Researcher: The target is the metallopeptidase ImmA from Clostridia, possibly just one domain of it, and the binder is an 82-residue minibinder.

Target sequence: MNRRIKRIIAYYKRKLGTNDPLKIAQYLKIQVYFCPLGNIAGNYVYIRRVKWIFVNSDIEDDVFRQIVLAHELGHAILHPKENCAFMAHQTLLLTSRIERQANMFAAHLLISDDLLRNFSDFTHSQFCDCTGYPEELLNLRLIEQ

Starting binder: SRQEKLKKEKDEFLKLADKALDKMEKYLKSKDYKNYDKYLKYAEYYLDKAWYLHKKIDDPDTSLLAKVLIKFGDISIARREQ

Backbone model:
């Protein structure tokens, strides 16, 4: 799975010159909407060949909002026909294979090799303080499997 | 006007989709997966029609479309968890 994720991210970096999840979603013709979702961070919905990503507009933290978008993009690419919600089942993220794979996609997309290299002298805590990424995301990025 | 007709037709299909989703929830509770799948097909058909009309509307309102799509997604997640 990690090799497939790395290959996909390298493909879009080469093709689009970016790891920006919104630009990738736009290239893939995915319908992205930011709207109030209450306690749900985001949703991925697939219906009759149309891919939809909903991201909760009430999320104040720009970094977390980007993580949610990258997570839902992971579903759109890795599990295109599986409808998914993020945050509605937060306690299930560690047990759900599909949710874990979407988190792995987000971690590899957002935390590039270049970013890790720029912070190579930092502890994990220092990296997270500077970037705003939670330690859980960095830990997922660094997993070999 | 033509735009007003499109908006009304889209909302009518979204209401039909929502009713089909209510049926899906009913049959999910009773574990009647045959009828669940039947109303799943109806919901998909109505949402496809609503999306087709949505694309033809100038500056369309997405609030009802988003609510119905999210409800569809939540029901499908609940089905998968059974």
């Amino acid at each position: 799975m990690n090799r497939r994720i790395k290959r996909i991210i390298a493909y879009y970096k080469r093709k689009l010159g970016t790891n920006d999840p919104l630009k990738i979603a736009q290239y893939l013709k995915i319908q992205v909407y930011f709207c109030p979702l209450g306690n749900i961070a985001g949703n991925y919905v697939y219906i009759r060949r149309v891919k939809w990503i909903f991201v909760n507009s009430d999320i104040e933290d720009d970094v977390f909002r980007q993580i949610v978008l990258a997570h839902e993009l992971g579903h759109a690419i890795l599990h295109p026909k599986e409808n998914c919600a993020f945050m509605a089942h937060q306690t299930l993220l560690l047990t759900s294979r599909i949710e874990r794979q979407a988190n792995m996609f987000a971690a590899h997309l957002l935390i590039s090799d270049d970013l890790l290299r720029n912070f190579s002298d930092f502890t994990h805590s220092q990296f997270c303080d500077c970037t705003g990424y939670p330690e859980e995301l960095l830990n997922l990025r660094l997993i070999e499997q | 006007s033509r735009q007003e007709k499109l908006k009304k037709e889209k909302d009518e299909f979204l209401k039909l989709a929502d009713k089909a989703l209510d049926k899906m929830e009913k049959y999910l509770k009773s574990k009647d997966y045959k009828n669940y799948d039947k109303y799943l097909k109806y919901a998909e058909y109505y949402l496809d029609k609503a999306w087709y009309l949505h694309k033809k509307i100038d500056d369309p309102d997405t609030s009802l479309l988003a609510k119905v799509l999210i409800k569809f997604g939540d029901i499908s997640i609940a089905r998968r968890e059974q």

What is the site like?

Modeller: It spans strands carrying the target's Y33, I47, W52 and F54, and loops carrying R48 and N83 to A85. The binder meets it with helices 2 and 3. All structures and outcomes here are computed rather than measured.

Researcher: Each step alters the parent, the best binder so far. What do the swaps D48F, I70N and D74Q do?

Modeller: The variant is far less likely to bind, by the model, and has no reliable pose. Binder D48 loses the charge that pairs with target R48, and I70, which rests on target L37 and F54, turns polar. Either could matter, while D74 makes only glancing contact.

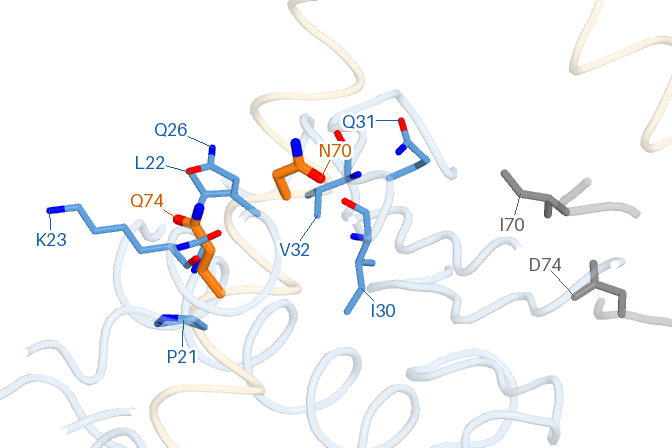
I70N and D74Q overlaid on the earlier pose near target K23, Q26 and Q31, with old side chains gray, new ones orange and target residues blue. These views use one predicted model apiece and draw its polar contacts as dashes; the text goes by what most predictions agree on, which may be fewer bonds.

Researcher: What about D48A, L69I, I77Q and E81N?

Modeller: They are computed to be unfavorable. The salt bridge to target R48 disappears, and the branched I69 keeps target W52 and F54 but trades I47 for V45. Binder Q77 gains hydrogen bonds to the target loop, apparently too little compensation.

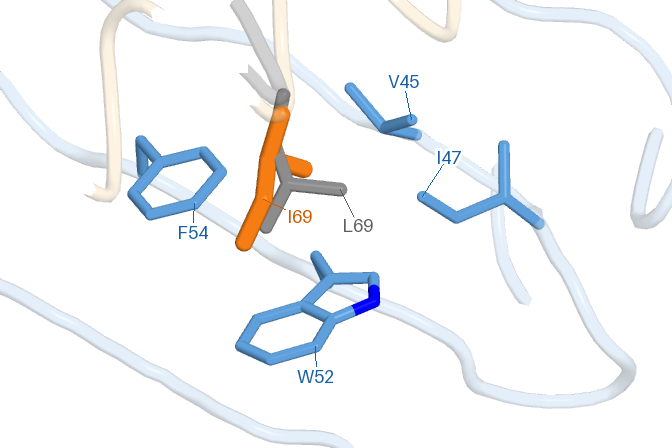
L69I beside target V45, I47, W52 and F54.

Researcher: And H54F alone, in helix 2?

Modeller: It is strongly disfavored by the calculation. The histidine only grazes target Y33, so its contacts don't explain why no convincing pose remains.

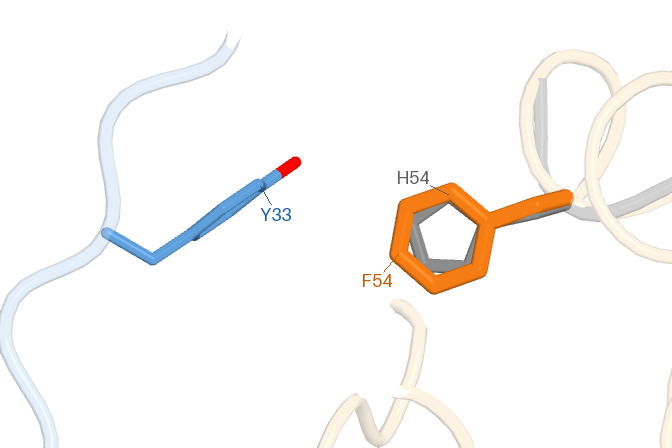
H54F overlaid on the earlier pose beside target Y33.

Researcher: How do Y45R, S76K and I77N fare?

Modeller: They are expected to enhance affinity, and the variant becomes the parent. Binder N77 hydrogen-bonds to the backbone of target N83, where isoleucine could only pack, though K76 gives up serine's hydrogen bond. R45 has no lasting contact. The pose shifts, letting binder E44 form a salt bridge with target R48 and binder H54 hydrogen-bond to target Y33, so credit is hard to assign.

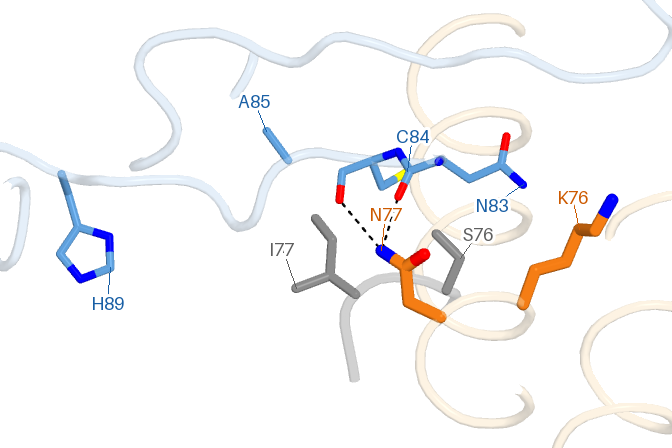
I77N and S76K beside target N83, C84 and A85.

Researcher: What happens with L47F, L65F and A66R?

Modeller: The set is predicted to be very harmful, leaving no dependable pose. Each swap adds bulk. Binder A66 lies against target F54, where a long, charged arginine may not fit.

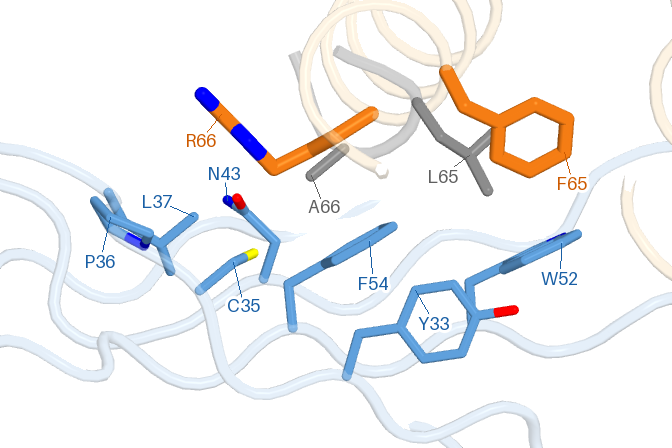
A66R and L65F near target Y33, W52 and F54.

Researcher: And L47V, F72V and G73A?

Modeller: This variant is less likely to bind, by the model. Binder V72 still reaches target I47, and A73 adds packing on target V45 and N83. But V47 loses its light contacts, and the hydrogen bond to target Y33 goes. Those losses may outweigh the added packing.

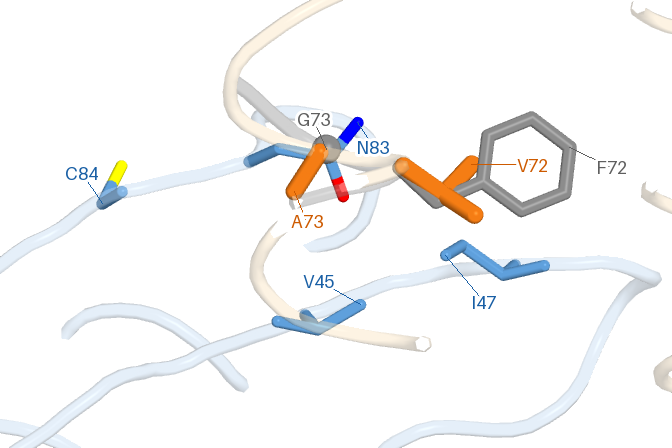
G73A and F72V beside target V45, I47 and N83.

Researcher: What of A66K, L69M and R80D, all in helix 3?

Modeller: They are computed to be highly unfavorable, with no trustworthy pose. Lysine puts a charge against target F54, and methionine reshapes the contact with target I47, W52 and F54. Aspartate would repel target E82, the salt-bridge partner of binder R80. Any could contribute.

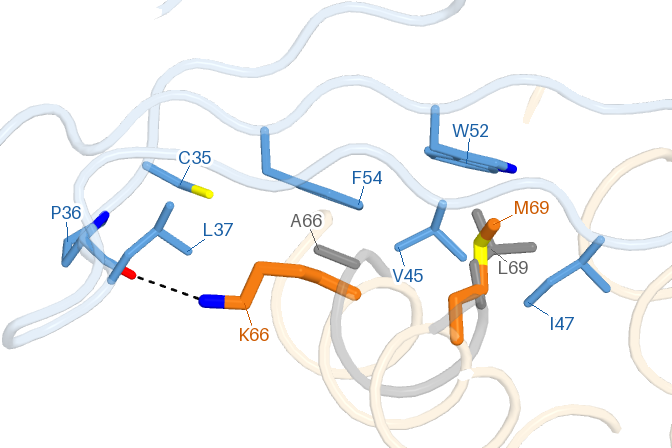
L69M and A66K near target I47, W52 and F54.

Researcher: What does S63T do by itself?

Modeller: It is predicted to be helpful and is carried forward. Threonine adds a methyl group near target C35 and P36, but both side chains only brush them, so the contacts don't explain the gain.

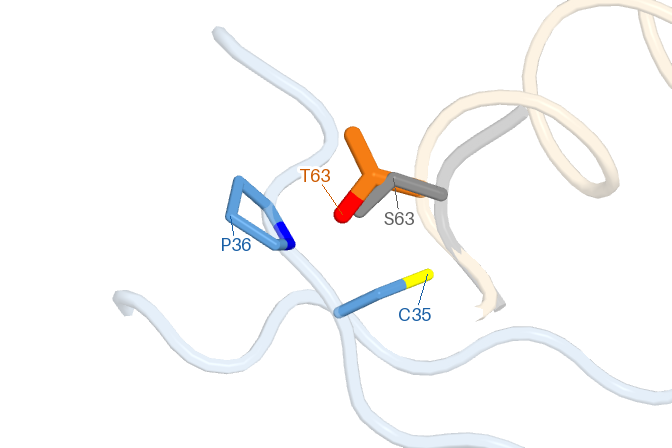
S63T beside target C35 and P36.

Researcher: How about D48E, T62V and F72L?

Modeller: They are expected to reduce affinity sharply, and no reliable pose emerges. Binder E48 keeps the charge facing target R48 but lengthens its reach. V62 removes a hydroxyl beside target Y33, and L72 removes the ring against target I47. Their effects can't be separated.

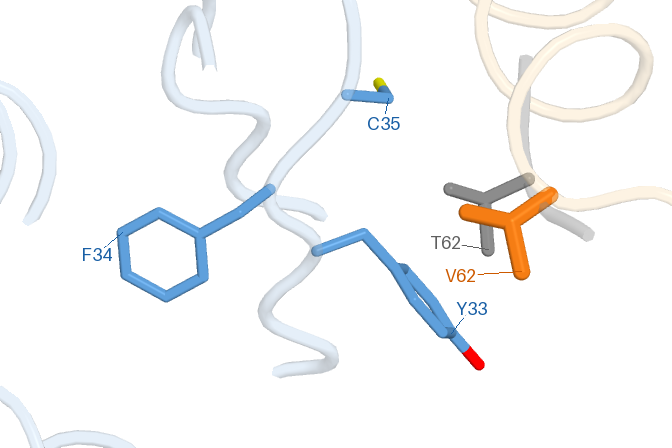
T62V beside target Y33 and C35.

Researcher: And E44D, A66V and D74I?

Modeller: The calculation strongly disfavors them and finds no convincing pose. The shorter D44 may struggle to reach target R48, and V66 may crowd target F54. Binder D74 has no lasting contact to lose.

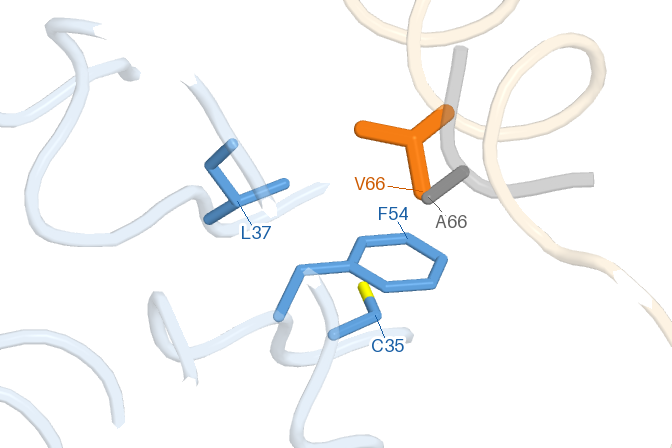
A66V near target C35, L37 and F54.

Researcher: What comes of L47V, L69V, G73A and N77L?

Modeller: The variant is much less likely to bind, by the model. Binder V69 keeps target W52 and F54 but trades I47 for V45, as isoleucine did, suggesting that leucine's shape matters. L77 only skims target N83. As before with L47V and G73A, the hydrogen bond to target Y33 is lost.

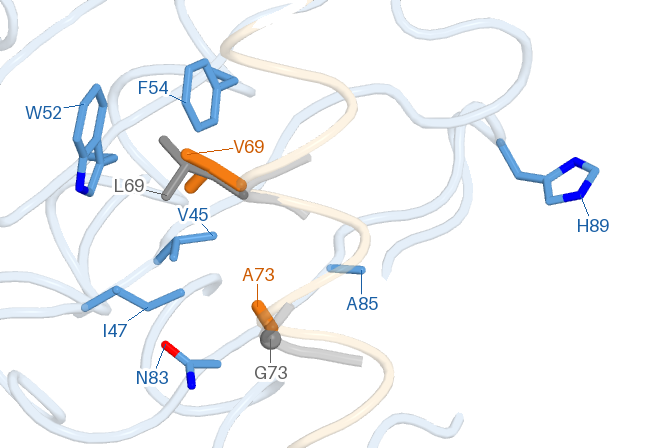
L69V and G73A beside target V45, I47, W52, F54 and N83.

Researcher: What about K76M, N77I and E81K?

Modeller: They are predicted to be harmful. Binder M76 lies against target I47 as lysine did, I77 adds packing on target N83, and position 81 stays unengaged. However, binder L69 loses touch with target I47, which may be the cost.

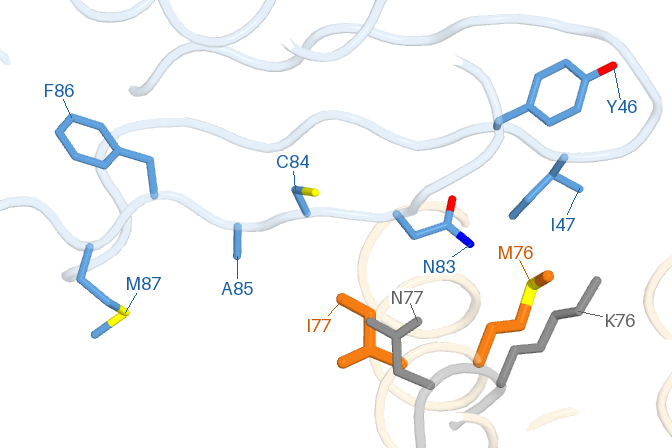
N77I and K76M near target I47, N83 and C84.

Researcher: How do E44Y, H54F, T62V and F72Y fare?

Modeller: The calculation favors them, making this the new parent. Binder Y44 gives up a salt bridge to lie against target I47 and R48. Binder F54 packs on target Y33 in place of a hydrogen bond, V62 extends from target Y33 to C35, and Y72 covers target V45 as well as I47. Broader nonpolar contact plausibly suits these strands. H54F was disfavored alone on the starting binder, so its effect seems to depend on its surroundings.

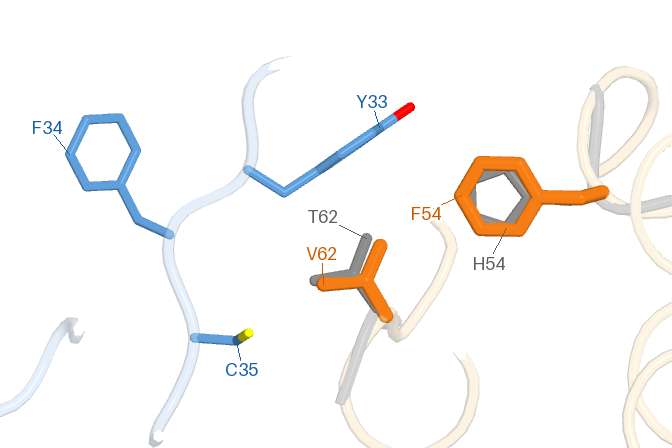
T62V and H54F beside target Y33 and C35.

Researcher: And Y44F, V62R, A66L and I70A?

Modeller: They are computed to be very unfavorable, with no dependable pose. Binder F44 loses a hydroxyl near target R48, R62 brings charge to target Y33 and C35, and A70 shortens the side chain touching target N43. L66 again adds bulk against target F54, a possible clash.

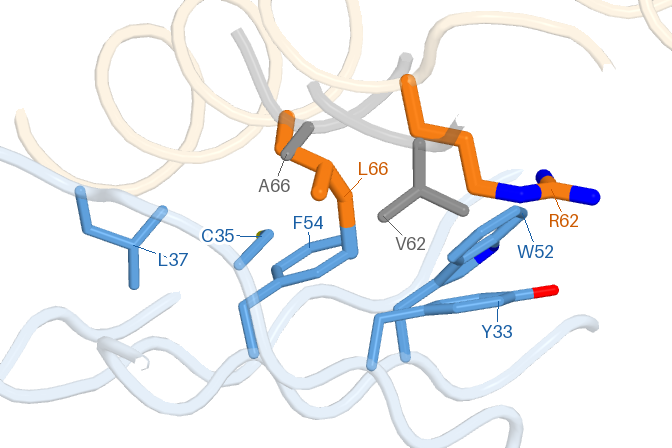
A66L and V62R near target Y33, C35 and F54.

Researcher: What do L47D, F54V and L69P do?

Modeller: A large drop in affinity is expected, and no credible pose remains. Proline probably disrupts helix 3 where it meets target I47, W52 and F54. Binder V54 also loses the ring against target Y33, and D47 puts a charge near target I47.

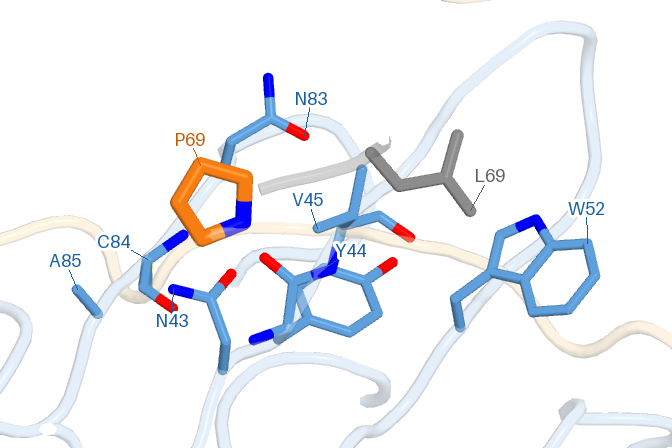
L69P overlaid on the earlier pose near target V45 and W52.

Researcher: What of D74Q, K76D and R79Y?

Modeller: This variant is more likely to bind, by the model, and becomes the parent. Unlike the shorter aspartate, binder Q74 reaches the target loop, hydrogen-bonding to the C84 backbone and resting on A85 and F86. Binder D76 hydrogen-bonds to target N83, which lysine only grazed, while Y79 makes no lasting contact. Binder I70 regains target L37, though Y72 loses target V45. The loop contacts are the likeliest explanation.

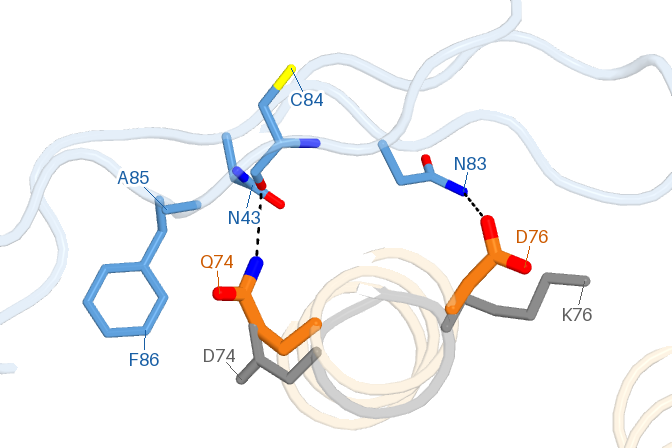
D74Q and K76D beside target N83, C84, A85 and F86.

Researcher: And V62I, L69Q and I70A?

Modeller: They are predicted to be very harmful. Polar Q69 leaves target I47, W52 and F54 for V45, while A70 leaves target L37, N43 and F54 for I40. Binder I62 picks up target W52 and F54, but the pose shifts and binder Y44 loses its contacts. Weakening the hydrophobic center probably unseats the helices.

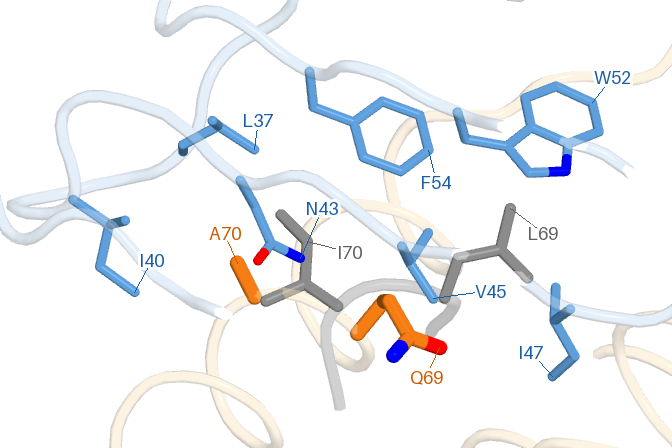
I70A and L69Q near target L37, I40, V45, W52 and F54.

Researcher: Which design is best overall?

Modeller: The parent formed by D74Q, K76D and R79Y. It is far more likely to bind than the start, by the model, and has a confidently predicted interface.

Its sequence: SRQEKLKKEKDEFLKLADKALDKMEKYLKSKDYKNYDKYLKYAYRYLDKAWYLFKKIDDPDVTLLAKVLIKYGQIDNAYREQ

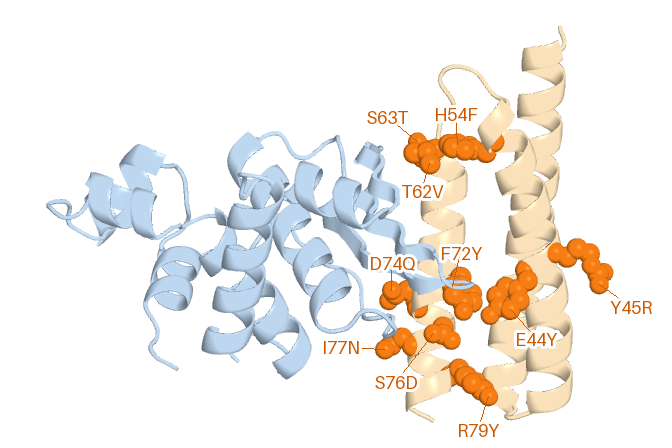
The final complex, with the target pale blue, the binder pale orange and side chains that differ from the start as orange spheres.

Researcher: What does this target want from a binder?

Modeller: The predictions favor a hydrophobic center on helix 3: leucine at 69 against target I47, W52 and F54, isoleucine at 70 against target L37, N43 and F54, and a small alanine at 66. Around it, binder Y44 and Y72 cover target I47, binder W51 and L65 meet target W52, and binder F54 and V62 meet target Y33. Threonine is favored over serine at 63.

At the edges, they favor polar partners: binder D48 for target R48, and binder Q74, D76 and N77 for the target loop around N83 and C84. They disfavor variants that enlarge binder A66 or replace binder D48, L69 or I70, although those swaps always came with others, so each one's share is uncertain.